# Nanobody substitutions against an Achromobacter OmpR/PhoB-type domain

The nanobody covered a largely helical surface on its target, an OmpR/PhoB-type domain-containing protein from Achromobacter. Small and nonpolar side chains made up much of this patch, which was bordered by a loop rich in arginine and lysine. Every structure and every effect on binding described here was predicted by computation, not measured.

Target sequence: MDGWWSLLYQGWTLLTPQGGRIALTALERTCLLCVLCNPSRELRREEFLAVRKRTSMRTLNVAICRLRGKVLLAGARLPLHTVHGMGYVFLGKLRELSDC

Starting nanobody: QVQLQESGGGLVQAGGSLRLSCTTSGFNVRLVPNSWFRQAPGEEREFVGAIRPFSSSTDYADSVKGRFTISRDNAKNTFYLQMNSLKTEDTAVYYCAAGGEPDDVPRGQEEYKYWGQGTQVTVSS

Numbering runs sequentially along each chain and follows no antibody scheme. In the starting model, the binder's CDR1 lay against target C34, C37 and V51 and made a salt bridge to E96, while CDR2 touched target L33. CDR3 reached target A26 and T30 and followed the stretch from A50 to T55. Each candidate was built from and compared with the baseline, meaning the best design up to that point.

1. E101I, in CDR3, was predicted to weaken binding. The glutamate had rested against target R54 and hydrogen-bonded to its backbone and to T55. An isoleucine side chain can make neither bond, which probably mattered, although the candidate could not be placed reliably on the target. The starting design remained the baseline.

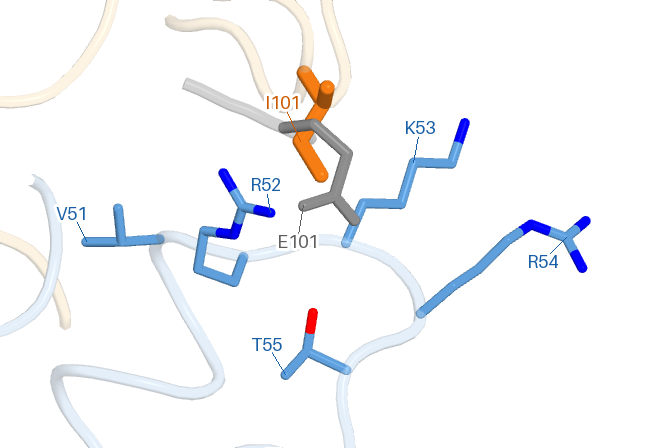
E101I beside target V51 to T55, with the old side chain in gray, the new one in orange and target residues in blue. Throughout, dashed lines are the polar contacts of just the one model drawn; the text goes by what most predictions agree on, which may be fewer bonds.

2. With V32A in CDR1, predicted affinity fell. The valine had been one of several binder side chains gathered around target V51, along with F27, K113 and Y114. The alanine model was too uncertain to read, but removing two methyl groups plausibly loosened this cluster.

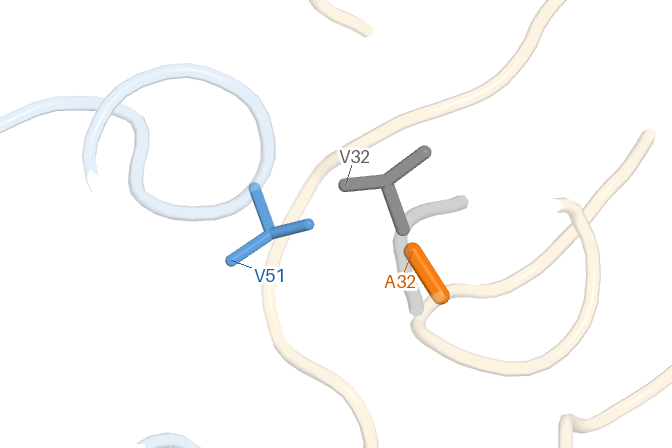
V32A and target V51.

3. E101W was disfavored by the calculation and gave no dependable complex. Tryptophan offers far more packing surface than glutamate, but it lacks the carboxylate that had bonded to target R54 and T55. Extra bulk apparently could not make up for polar contacts at this basic loop.

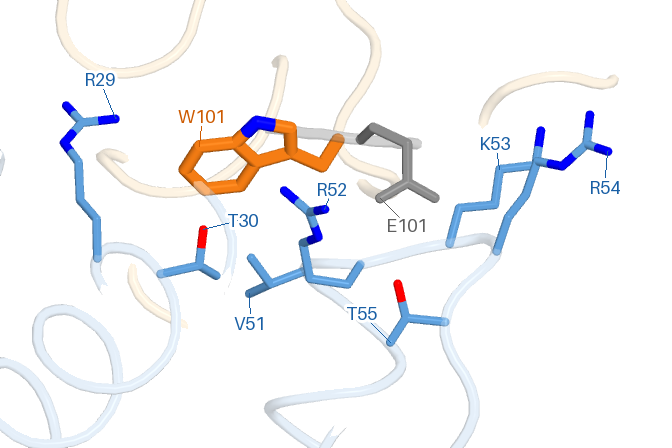
E101W with target R29, T30 and V51 to T55.

4. The CDR3 pair K113E/Y114W lowered predicted affinity. Both original residues had hydrogen-bonded to the backbone of target A50 and leaned on V51. The candidate reversed one charge and replaced a phenol with a larger indole. Either could have disturbed those contacts, and its position on the target was left unresolved.

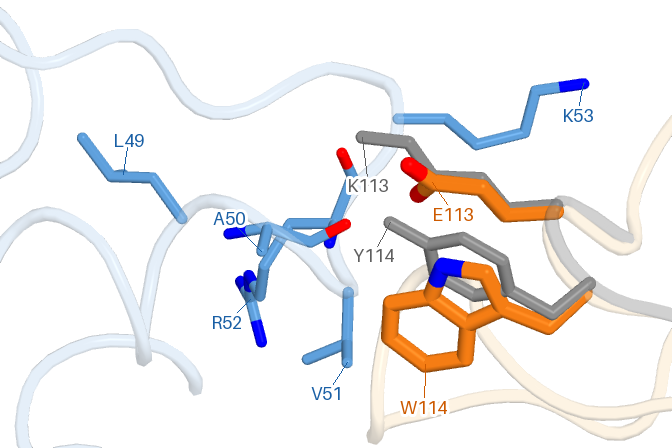
K113E/Y114W laid onto the earlier design's pose, beside target L49 to K53.

5. Predicted affinity was lower for E101D. Aspartate keeps the negative charge but is one methylene shorter, so it may have fallen short of target T55 and the R54 backbone. No trustworthy geometry emerged to confirm this, but charge alone seemed insufficient here.

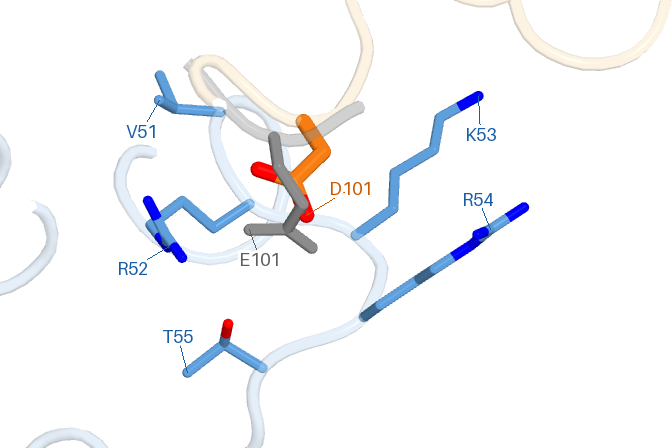
E101D next to target V51 to T55.

6. F54W/G99T, spanning CDR2 and CDR3, was predicted to weaken binding. Binder F54 had sat against target L33, while G99 had only grazed V51. The substitutions enlarged the aromatic ring and put a branched side chain where glycine had allowed backbone freedom. With the complex poorly defined, this candidate alone could not show which was responsible.

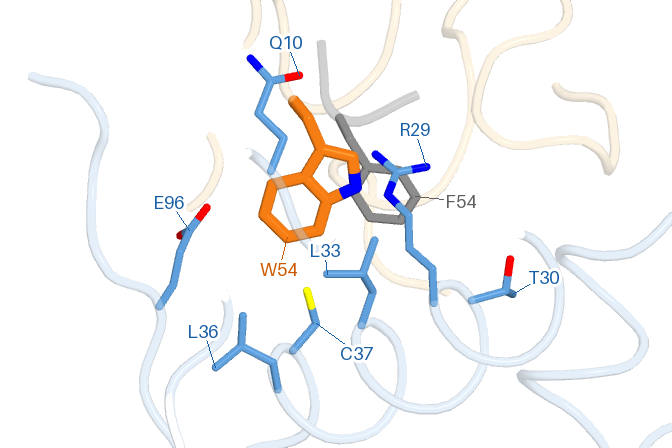
F54W among target Q10, R29, T30, L33, L36, C37 and E96.

7. The calculation disfavored E101Q/K113W. This pair altered two CDR3 attachments at once, the glutamate at target R54 and T55 and the lysine at target A50 and V51. Both charges were removed, and a flexible chain became a rigid ring. The new contacts could not be established, so the cost could not be divided between them.

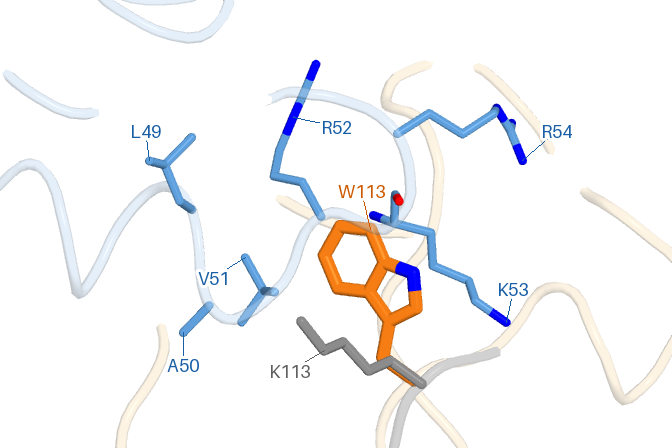
K113W superimposed on the earlier design's pose, with target L49 to R54.

8. Predicted affinity fell with E111Y/K113V, both in CDR3. Binder E111 had formed a salt bridge with target R54, which a neutral tyrosine cannot reproduce. Valine likewise lacks the reach and the amine that lysine offered the backbone of target A50. Either loss might explain the result, but the model gave no firm placement.

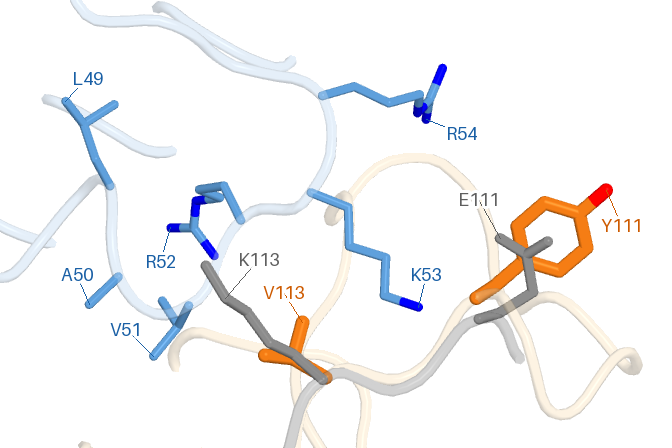
E111Y/K113V alongside target L49 to R54.

9. F54Q was predicted to weaken binding. It exchanged the CDR2 ring that had rested on target L33 for a flexible polar amide. Although the resulting arrangement was uncertain, this single substitution suggested that the helix was better matched by a broad nonpolar surface.

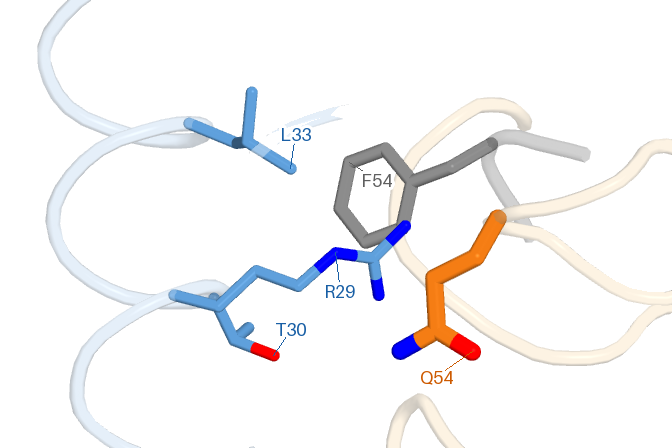
F54Q overlaid on the earlier design's pose, near target R29, T30 and L33.

10. On its own, E101Q lowered predicted affinity and left the binding mode unclear. Glutamine has nearly the same length as glutamate and can still hydrogen-bond, but it brings no negative charge to target R54. Together with the aspartate result, this implied that the position needed both charge and reach. It also meant that candidate 7 could be explained without blaming K113W.

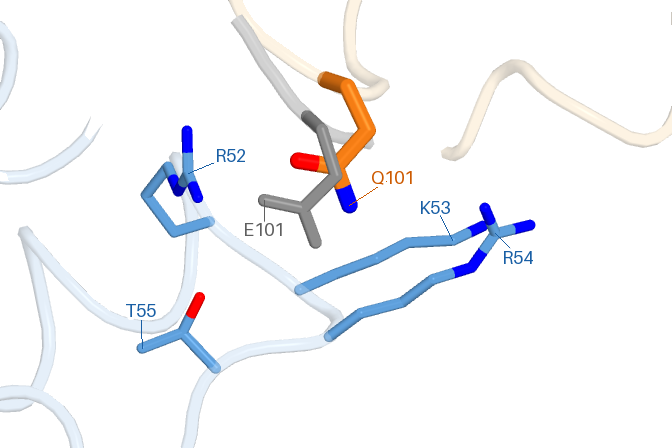
E101Q beside target R52, K53, R54 and T55.

11. Y112R, in CDR3, was disfavored by the calculation. The tyrosine had made only glancing contact with target K53, and the arginine could not be located with confidence, so the contacts did not explain the loss. Repulsion from the basic target loop or a change in CDR3 shape was possible. The baseline was still the starting design.

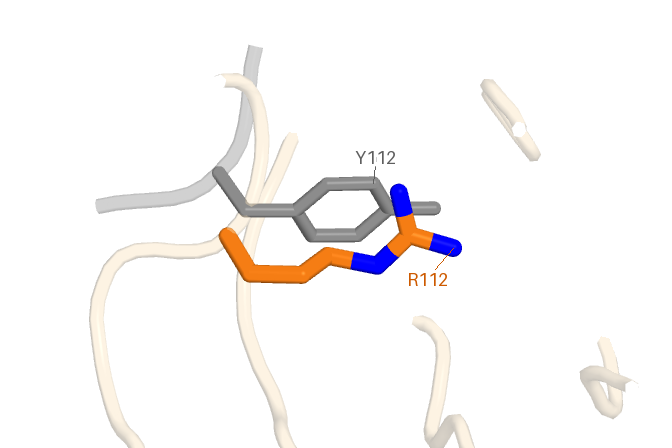
Y112R, with no target residue near enough to be drawn.

12. With N28K/D103Y, predicted affinity rose. Binder position 28, in CDR1, had no persistent target contact before or after. In CDR3, Y103 lay against target A26 as the aspartate had, and elsewhere binder F54 gained contact with target C34. Removing a charge beside a small nonpolar residue may have helped, but neither substitution was tested alone. Both were carried into the new baseline.

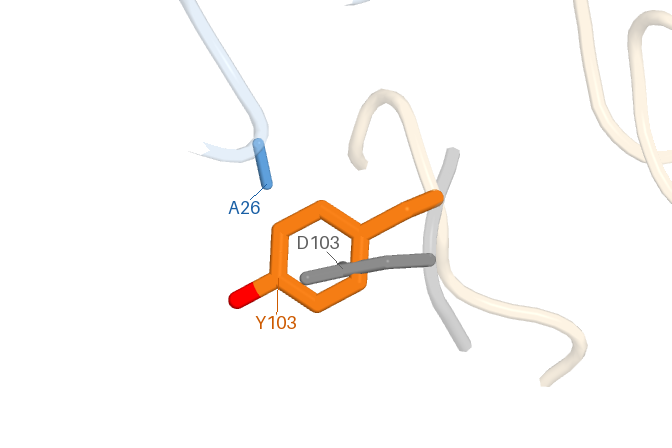
D103Y and target A26.

13. P102F/K113W was predicted to weaken binding greatly. In CDR3, the proline had fitted against target T30 and R52, while the lysine had touched V51 and bonded to the backbone of A50 and R52. Two large rings may have crowded this region, and losing proline may have relaxed the loop. No credible complex was available to distinguish these possibilities.

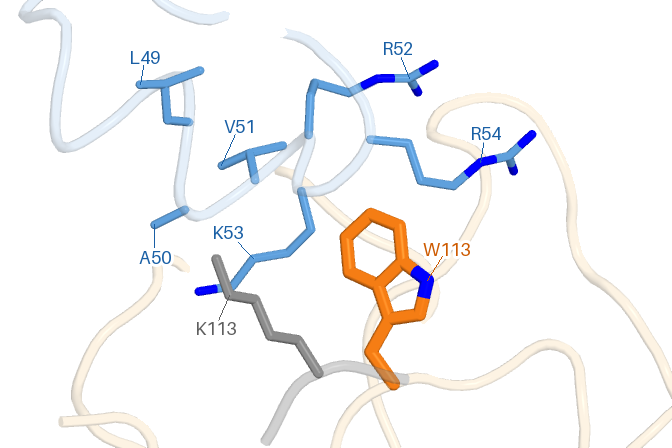
K113W with target L49 to R54.

14. Predicted affinity was far lower for Y103F/E111L. The first substitution removed only a hydroxyl from the ring beside target A26, whereas the second removed the carboxylate paired with target R54. Loss of the salt bridge was chemically the likelier cause, in keeping with candidate 8. However, E111 was not changed alone in either case, and this model was also unreliable.

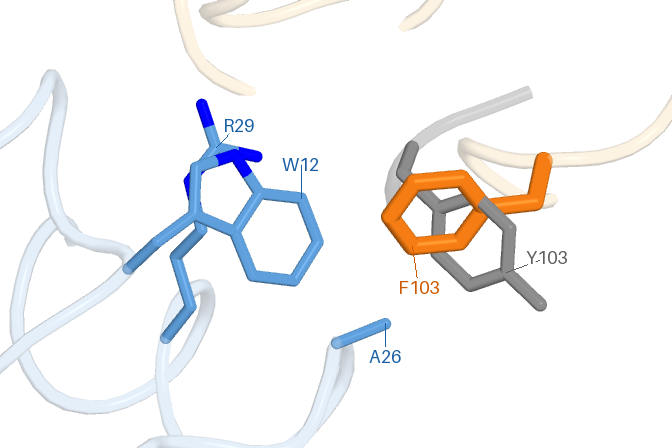
Y103F near target W12, A26 and R29.

15. G99V/G100W was strongly disfavored by the calculation. Of these adjacent CDR3 glycines, G99 had merely brushed target V51, but G100 had joined it through a hydrogen bond between the two backbones. Such a close approach may leave little room for side chains, or depend on backbone angles that glycine adopts most easily. The candidate found no well-defined orientation and was set aside.

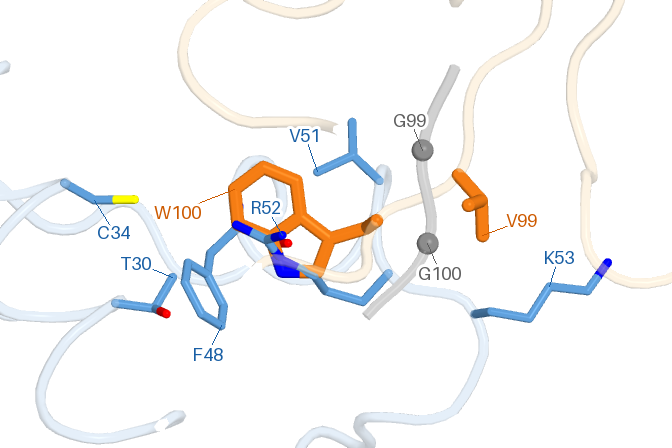
G99V/G100W laid onto the earlier design's pose, with target T30, C34, F48 and V51 to K53.

16. F54W, this time alone, was predicted to strengthen binding greatly. In the baseline, the phenylalanine had contacted target T30, L33, C34 and C37. Tryptophan kept L33 and C37, exchanged the others for Q10, L36 and E96, and hydrogen-bonded to E96. The indole probably suited this site because it combines a broad nonpolar face with an NH donor. Nearby, binder K28 gained contact with target C37 and binder L31 with target L33, while binder R30 lost its packing against C37. The result pointed toward G99T as the liability in candidate 6, although the baseline had also changed since then. W54 was carried forward.

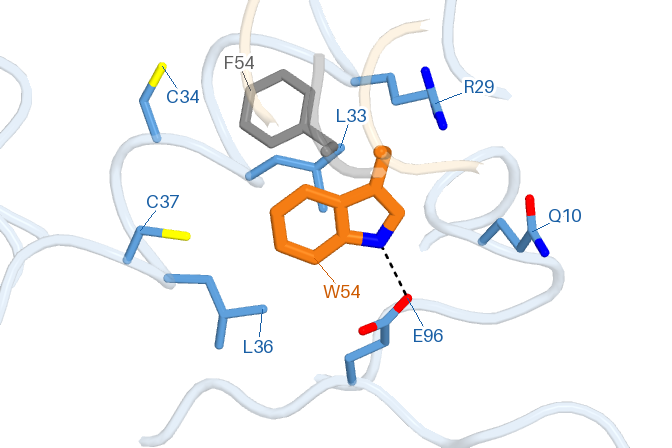
F54W among target Q10, R29, L33, C34, L36, C37 and E96.

17. With P102Q/K113L, predicted affinity fell sharply. The proline had contacted target T30, and the lysine had lain along target A50, V51 and K53 while bonding to the backbone of A50 and R52. Leucine retains hydrocarbon but has no amine, and glutamine lacks the ring that restrains proline's backbone. Either could have unsettled CDR3, whose new contacts remained undetermined.

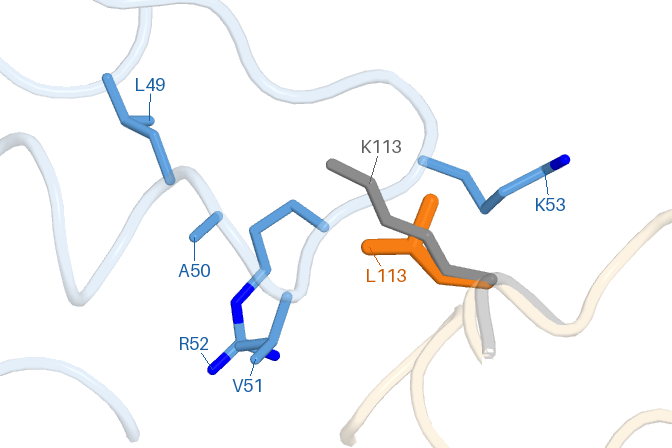
K113L superimposed on the earlier design's pose, beside target L49 to K53.

18. Predicted affinity was higher for R30I/Y103S, which became the baseline. Binder R30, in CDR1, had originally paired with target E96, but by now it only skimmed C37, and isoleucine made no lasting target contact. Serine retained just a light touch on target A26, where tyrosine had packed. These contacts did not account for the gain, and neither substitution could be credited separately.

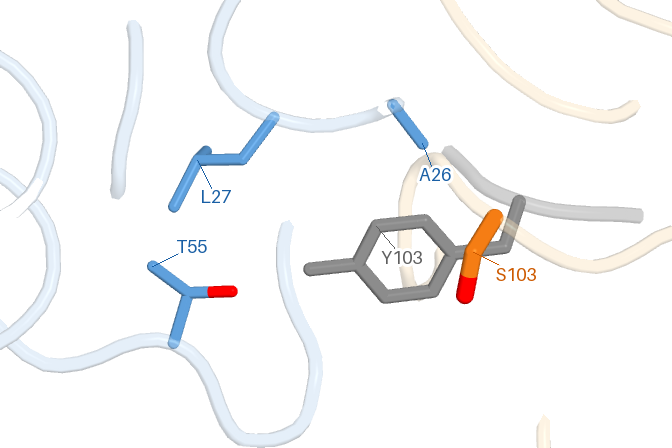
Y103S with target A26, L27 and T55.

Candidate 18 was the best design overall. It differed from the start by N28K/R30I/F54W/D103S, had a far higher predicted affinity, and formed a confidently modelled interface.

Final nanobody: QVQLQESGGGLVQAGGSLRLSCTTSGFKVILVPNSWFRQAPGEEREFVGAIRPWSSSTDYADSVKGRFTISRDNAKNTFYLQMNSLKTEDTAVYYCAAGGEPSDVPRGQEEYKYWGQGTQVTVSS

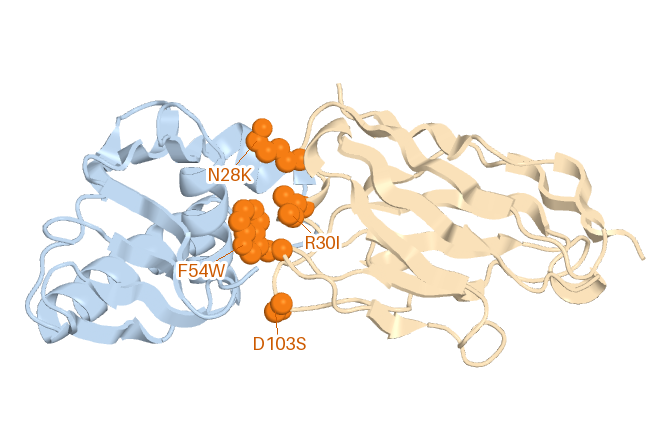
The whole final complex, with the target in pale blue, the binder in pale orange and the side chains that differ from the start as orange spheres.

Taken together, the predictions favored a binder that met the target's helices with hydrophobic side chains. The clearest preference was for tryptophan at binder position 54, covering target L33, L36 and C37 and hydrogen-bonding to E96. Phenylalanine ranked below it, and glutamine below phenylalanine. Binder L31 shared that helix, while F27, V32 and Y114 surrounded target V51, with valine preferred to alanine at position 32. Binder positions 28, 30 and 103 accepted quite different chemistry, though their individual contributions were not resolved.

Along the target's basic loop, the predictions favored keeping the polar contacts and shape of CDR3. Binder position 101 called for glutamate, since shorter, neutral and hydrophobic replacements were all disfavored. The best model also kept G100 against the backbone of target V51, P102 against target A26, L27, T30 and R52, E111 paired with target R54, and K113 bonded to the backbone of target A50 and R52. Evidence for those four came only from paired substitutions. Within that limit, the calculations argued against adding bulk at binder G99 and G100, replacing P102 or K113, removing the acids that faced target R54, or placing arginine at binder position 112.